Scientist: The target is a bacterial DUF2591 domain-containing protein: MPWTIENALNDDAIERTEETPTGYSFWLKGIPTEIRVVLAVNPTNCGFNFYLSHYIHTPTQAGKYCPSRPWGDYEAYALHLAVTAITQHYKEAITAGHKPNENWLIANQNSI

The starting design is a 69-residue minibinder: NKDEEEFFRRLGKNQGMAIKKYIRKLRKKGLSEKEIAEKVEEHIIELIQIAILQIKEFIKEQEEKRKNQ

Modelled complex:
Amino acid sequence: MPWTIENALNDDAIERTEETPTGYSFWLKGIPTEIRVVLAVNPTNCGFNFYLSHYIHTPTQAGKYCPSRPWGDYEAYALHLAVTAITQHYKEAITAGHKPNENWLIANQNSI
Amino acid sequence: NKDEEEFFRRLGKNQGMAIKKYIRKLRKKGLSEKEIAEKVEEHIIELIQIAILQIKEFIKEQEEKRKNQ
Repeated sequence: MPWTIENALNDDAIERTEETPTGYSFWLKGIPTEIRVVLAVNPTNCGFNFYLSHYIHTPTQAGKYCPSRPWGDYEAYALHLAVTAITQHYKEAITAGHKPNENWLIANQNSI
Repeated sequence: NKDEEEFFRRLGKNQGMAIKKYIRKLRKKGLSEKEIAEKVEEHIIELIQIAILQIKEFIKEQEEKRKNQ
């Protein structure tokens, strides 16, 4: 089933979303920090790269998560990958009993 | 180098298309020419930052290709 922008942003961990000129912003439930996703066509393969303003490091993660494939074949899929790179680990921490914490989100030095 | 020439050609095309699309979107919203110019200026700065990231990624990728030959 192909991804759409709407269903890529439709994630139980997300409280709020906003369209931006370069992509999308979203906010996790219980965390006031804006997470920005920039989506840009990749000049090499014509797919879409995503760039995240933050990475997530929760108590249930052994180390920082860096997406191994920071691109998708089309825009909504790239957005889906960007969102799940954050929400997957957020949900694992919530399921393990941790309270949402702003300190889980660490600003990415190479972000826009 | 053929890879470099194609990369920068596509990068330039993508940047131009992004600006053009953004201007059209703002016109559909009914913004004035002054408002459009101001917002386009801000957007171009963002697009340059994205281009810088893409160029850095491309350089790293080319270095890795040379090491694996």

Where does it sit?

Colleague: All structures and outcomes here are computed predictions, with no laboratory measurement behind them. The site spans target strand residues E19, V38, A40, V41, N42, C46, N49 and Y51, and loop residues P21, T22, P43, T44, N110 and I112. The binder presents two helices. The first lays F7, R10 and L11 against target P43 and reaches P21 with Y22. The second sets I50 and L53 against target I112, while its E57 hydrogen-bonds to N49 and Y51.

Scientist: The first round makes L53A and F58L, both in the binder's second helix. What happens?

Colleague: The pair is predicted to weaken binding, so neither is kept. L53 lies against target Y51 and I112, whereas alanine reaches only Y51. Position 58 also loses its faint contact with target T44. Reduced nonpolar contact is a likely cause, though either change could be responsible.

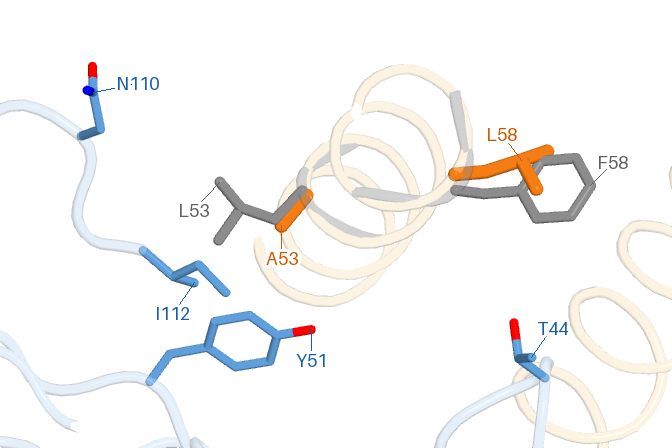
L53A and F58L near target T44, Y51 and I112, with old side chains gray, new ones orange and target residues blue. Dashes in these pictures mark polar contacts in a single prediction; the text follows the consensus of the predictions, so the two can differ.

Scientist: What about I50V with L53I?

Colleague: This is a poorer predicted binder than the start. I50 rests against target T22, V38 and I112, but valine, a carbon shorter, only grazes V38 and A40. Isoleucine at 53 keeps leucine's partners, target Y51 and I112, so suspicion falls on the valine.

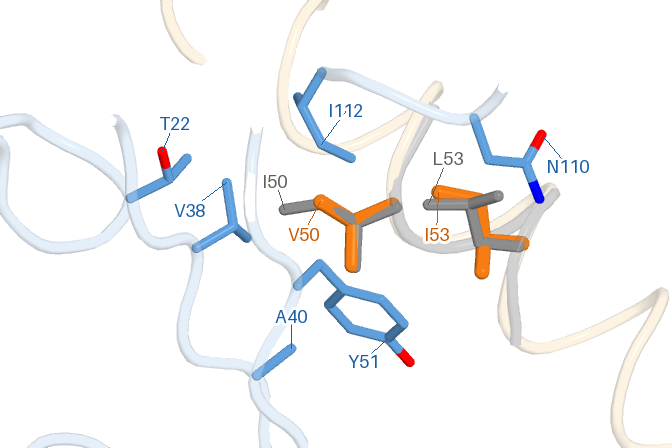
I50V and L53I beside target T22, V38, A40, Y51 and I112.

Scientist: And Q54L with K60E, further along that helix?

Colleague: They are predicted to strengthen binding, and both carry forward. Leucine gives up glutamine's hydrogen bond to the backbone of target V41 but stays against P43, whose nonpolar ring plausibly suits it. K60 has no lasting contact, while E60 forms a salt bridge with target R69, as binder E61 now does too. The credit can't be divided between the changes.

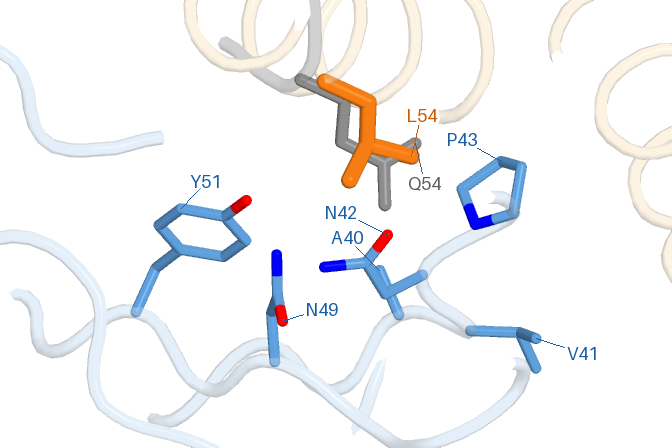
Q54L among target V41, N42, P43 and N49.

Scientist: How does H43Y fare, in the same helix?

Colleague: It is expected to enhance affinity and joins the best design so far. Histidine touches target P21, while tyrosine covers both P21 and T22, and binder E46 gains a hydrogen bond to T22. Aromatic rings stack well against proline, and the larger ring probably fits this loop more fully.

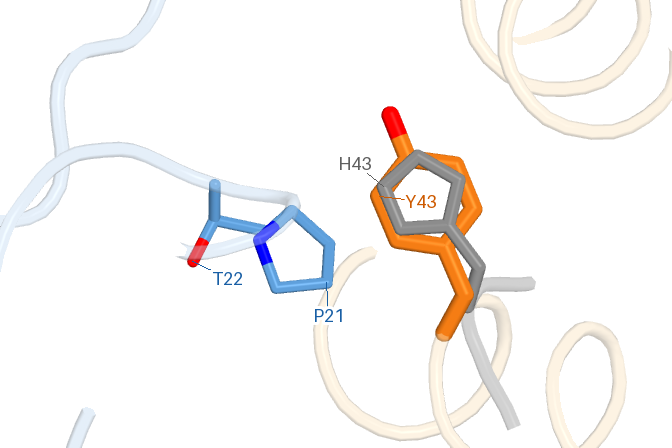
H43Y next to target P21 and T22.

Scientist: Next come R10K in the first helix and L53Y in the second.

Colleague: That variant is predicted to bind far more weakly and is dropped. In the best design so far, R10 hydrogen-bonds to the backbone of target P43 and T44, and L53 rests on target Y51. The variant can't be placed reliably, so its contacts are unknown. Lysine lacks arginine's broad hydrogen-bonding group and tyrosine may be too bulky, but both explanations are guesses.

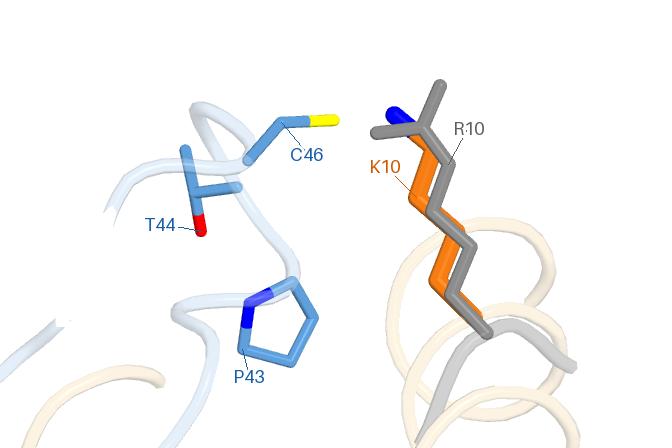
R10K by target P43, T44 and C46.

Scientist: What do L54Y and F58Q do?

Colleague: They are predicted to impair binding severely, and both are discarded. Beforehand, L54 sits against target P43 and F58 skims T44. Afterward, no dependable arrangement emerges. Tyrosine might crowd the space beside P43, although the polar glutamine could also contribute.

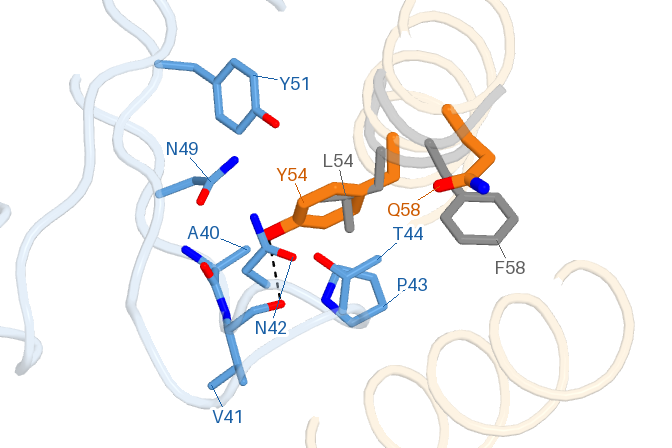
L54Y and F58Q around target V41, N42, P43 and T44.

Scientist: Suppose N14I, in the first helix, is combined with L53I.

Colleague: The result is a better predicted binder and becomes the best design so far. N14 only brushes target V41, whereas isoleucine nestles against V41 and P43, a nonpolar match for both. At 53, leucine by now touches only target Y51, and isoleucine reaches I112 as well. Either gain may matter. L53I also appears in the second round's weaker variant, so its value alone is unsettled.

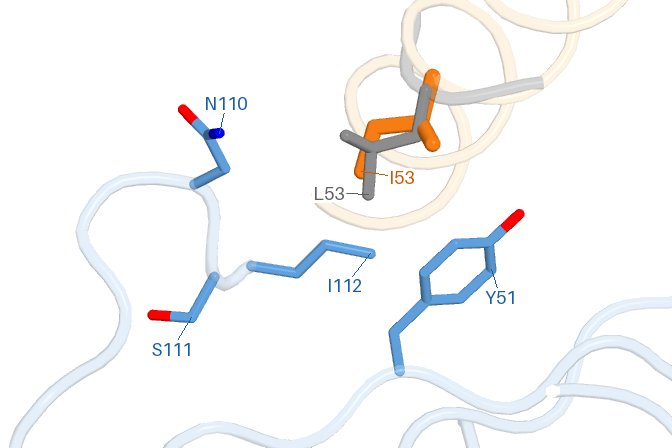
L53I alongside target Y51, N110 and I112.

Scientist: What comes of L11I with I50V?

Colleague: Affinity is expected to fall sharply, and neither stays. Position 11 still touches target P43, but valine at 50 loses T22 and V38, keeping only I112. As in the second round, valine seems too short. Isoleucine's different shape at 11 may add a cost that the contacts don't reveal.

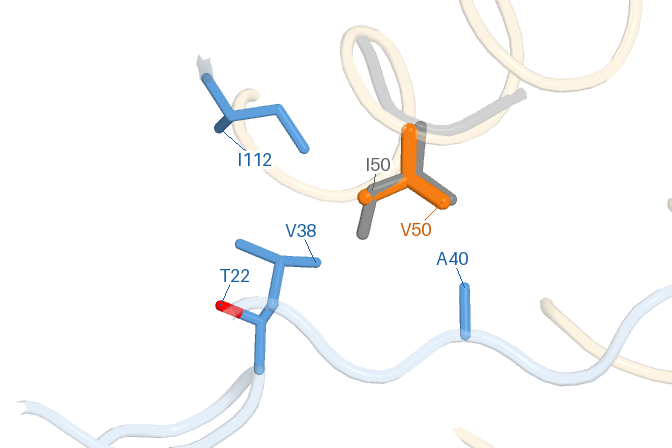
I50V amid target T22, V38, A40 and I112.

Scientist: And E61D, toward the end of the second helix?

Colleague: Predicted binding is essentially unchanged, and E61 stays. Glutamate just grazes target T44, and the shorter aspartate, with the same charge, makes no persistent contact. That touch apparently contributes little.

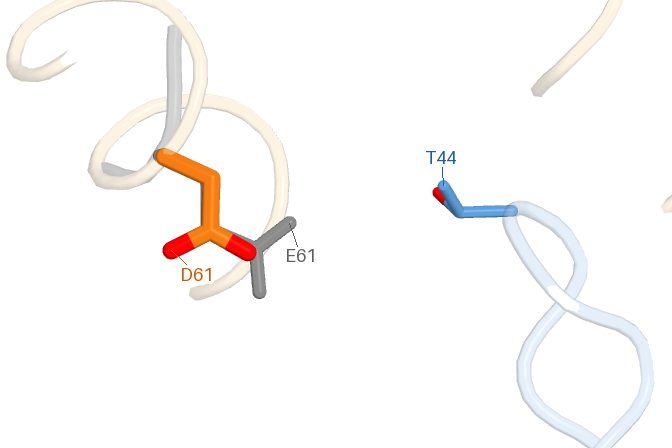
E61D near target T44.

Scientist: The next round pairs Y43M with E57I.

Colleague: Together they are predicted to reduce affinity, so they are set aside. Methionine keeps target P21 but loses T22. E57 lies against target Y51 and hydrogen-bonds to it, while isoleucine cannot make that bond and only skims N42, N49 and Y51. This polar patch probably prefers a polar partner, though the lost ring at 43 could also explain the result.

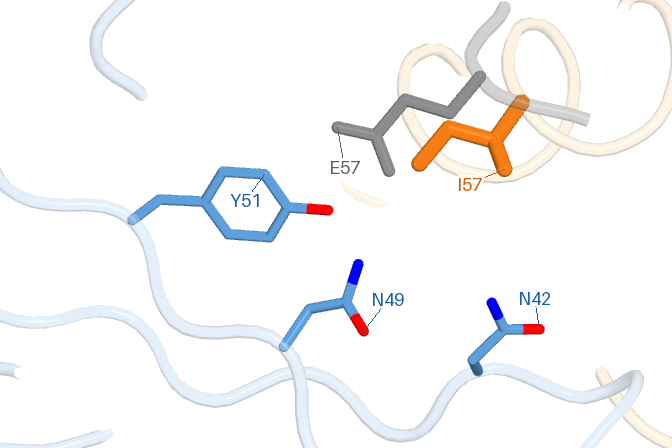
E57I facing target N42, N49 and Y51.

Scientist: How about L11V and I53D?

Colleague: This is a much poorer predicted binder and goes no further. Valine still meets target P43. Aspartate, however, loses target I112 and hardly reaches Y51, and binder E57 no longer lies against Y51. A short, charged side chain is a poor match for that nonpolar surface, which likely accounts for some of the drop.

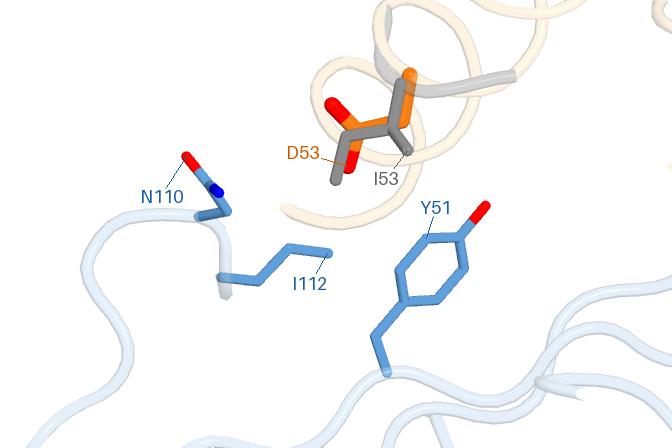
I53D beside target Y51, N110 and I112.

Scientist: What about L11K and Y22D, both in the first helix?

Colleague: They are predicted to weaken binding greatly and are not kept. L11 and Y22 rest on target P43 and P21, respectively, and the variant has no trustworthy placement. Both changes put a charge where a proline ring was covered, which may be the trouble.

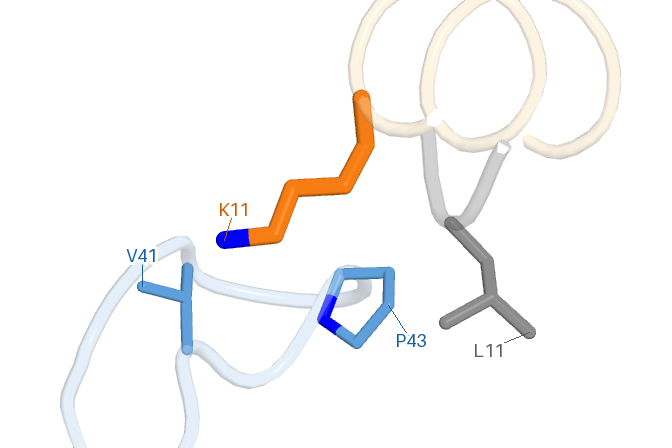
L11K near target V41 and P43, with the variant overlaid on the earlier design's pose.

Scientist: And Y43G together with L54Y?

Colleague: The variant is predicted to bind much more weakly, so the best design so far stands. Its position on the target is too uncertain to read contacts from. Glycine removes the ring that covers target P21 and T22, and it tends to destabilize helices. Tyrosine again replaces the leucine against target P43, but without a variant carrying it alone, its share is unknown.

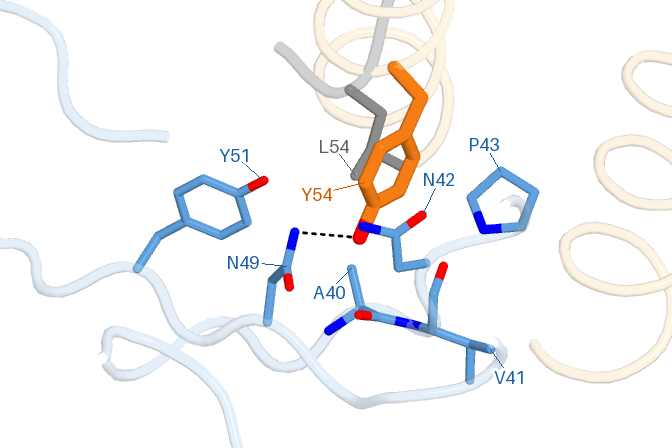
L54Y among target A40, V41, N42, P43 and N49.

Scientist: What does Y22D do by itself?

Colleague: It is predicted to impair binding, and Y22 remains. Tyrosine rests against target P21, while aspartate makes no lasting contact, so that ring appears useful. The loss is milder than when L11K accompanies it, which suggests that lysine at 11 does harm of its own.

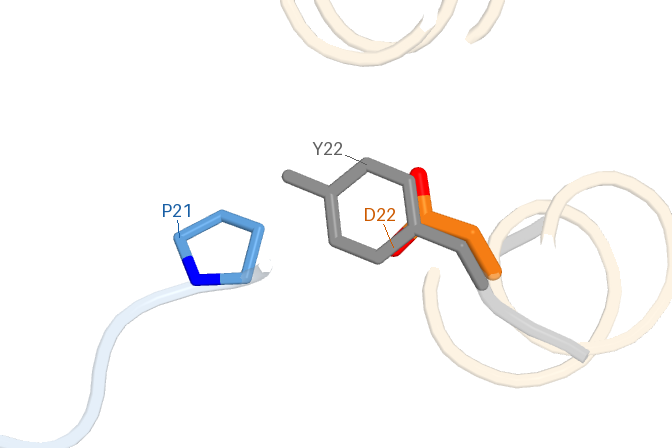
Y22D next to target P21.

Scientist: Then L11V with Y43H?

Colleague: These are expected to reduce affinity substantially, and neither is retained. Histidine keeps target P21 but loses T22, valine comes away from P43, and the binder shifts. Its F7 leaves target P43, and its R10 loses the backbone hydrogen bonds to P43 and T44. Binder K13 and M17 now touch target P43 and V41, respectively, and binder K21 forms a salt bridge with target E75. These new contacts apparently don't compensate.

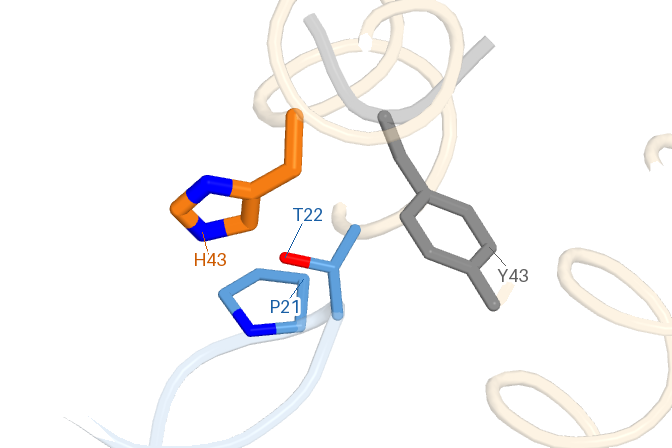
Y43H by target P21 and T22.

Scientist: What happens with Y43L and L54F?

Colleague: The combination is predicted to bind more weakly and is dropped. Leucine at 43 only brushes target P21 and T22. Phenylalanine at 54 spreads beyond target P43 to A40, V41, N42 and N49. Meanwhile, binder I50 trades target T22 for A40, and binder E57 loses both its hydrogen bond and its contact with Y51. The larger ring may gain its contacts by displacing its neighbors, though the change at 43 clouds that reading.

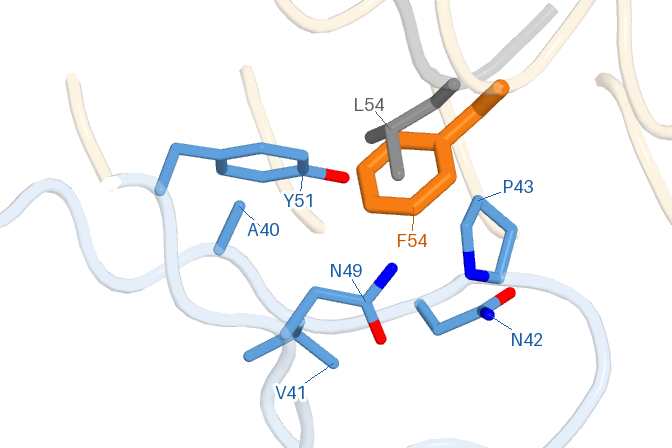
L54F against target A40, V41, N42, P43 and N49.

Scientist: And Y22L?

Colleague: It makes a poorer predicted binder, so tyrosine stays. Like aspartate, leucine fails to hold contact with target P21. Being nonpolar is apparently not enough here, and tyrosine's reach or flat ring probably matters.

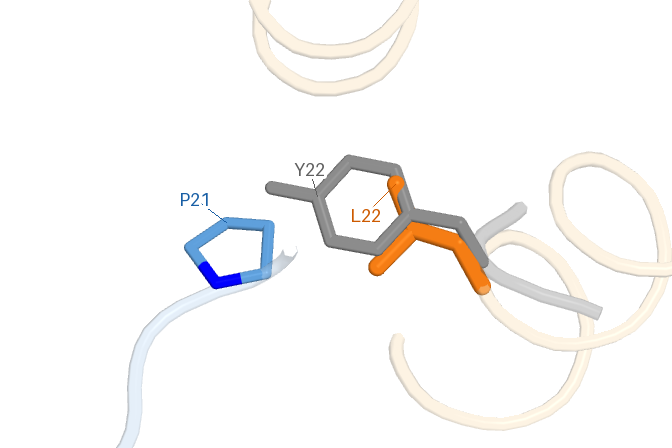
Y22L near target P21.

Scientist: Which design is best overall?

Colleague: The one from the seventh round, carrying N14I, H43Y, L53I, Q54L and K60E. It is predicted to bind far more tightly than the start, and its interface is modelled with confidence. Its sequence is: NKDEEEFFRRLGKIQGMAIKKYIRKLRKKGLSEKEIAEKVEEYIIELIQIAIILIKEFIEEQEEKRKNQ

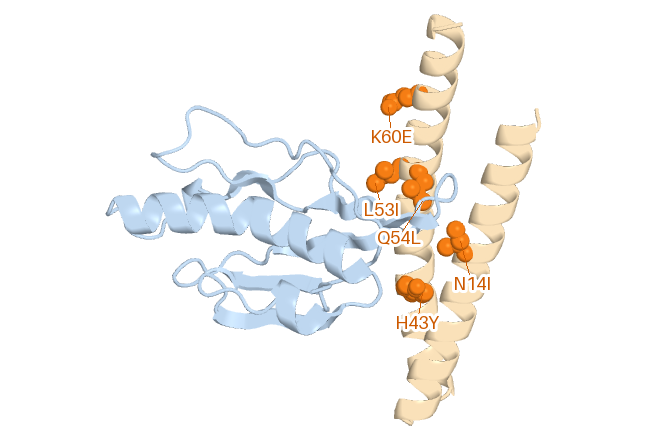
The whole final complex, with the target pale blue, the binder pale orange and side chains that differ from the start as orange spheres.

Scientist: So what does this target want from a binder?

Colleague: The predictions favor covering both target prolines. Around P43, that means binder F7, L11, I14 and L54, with R10 hydrogen-bonding to the loop's backbone. At P21, they favor tyrosines at binder positions 22 and 43, the latter also reaching T22. Those two preferences have the firmest support, since each comes from single changes.

Elsewhere, they favor isoleucine at binder position 50 against target T22, V38 and I112, and a similarly sized nonpolar residue at 53 against Y51 and I112. Polar partners complete the interface, with binder K25 pairing with target E19, and binder E46 and E57 hydrogen-bonding to target T22 and Y51. The salt bridges to target R69 are absent from the final model, so they look less dependable.

The predictions argue against replacing either tyrosine, shortening I50, placing charges at 11 or 53, or putting aromatic bulk at 53 or 54. They also lean toward keeping R10, L11 and E57 as they are. Apart from the tyrosines, these cautions rest on paired changes and are less certain.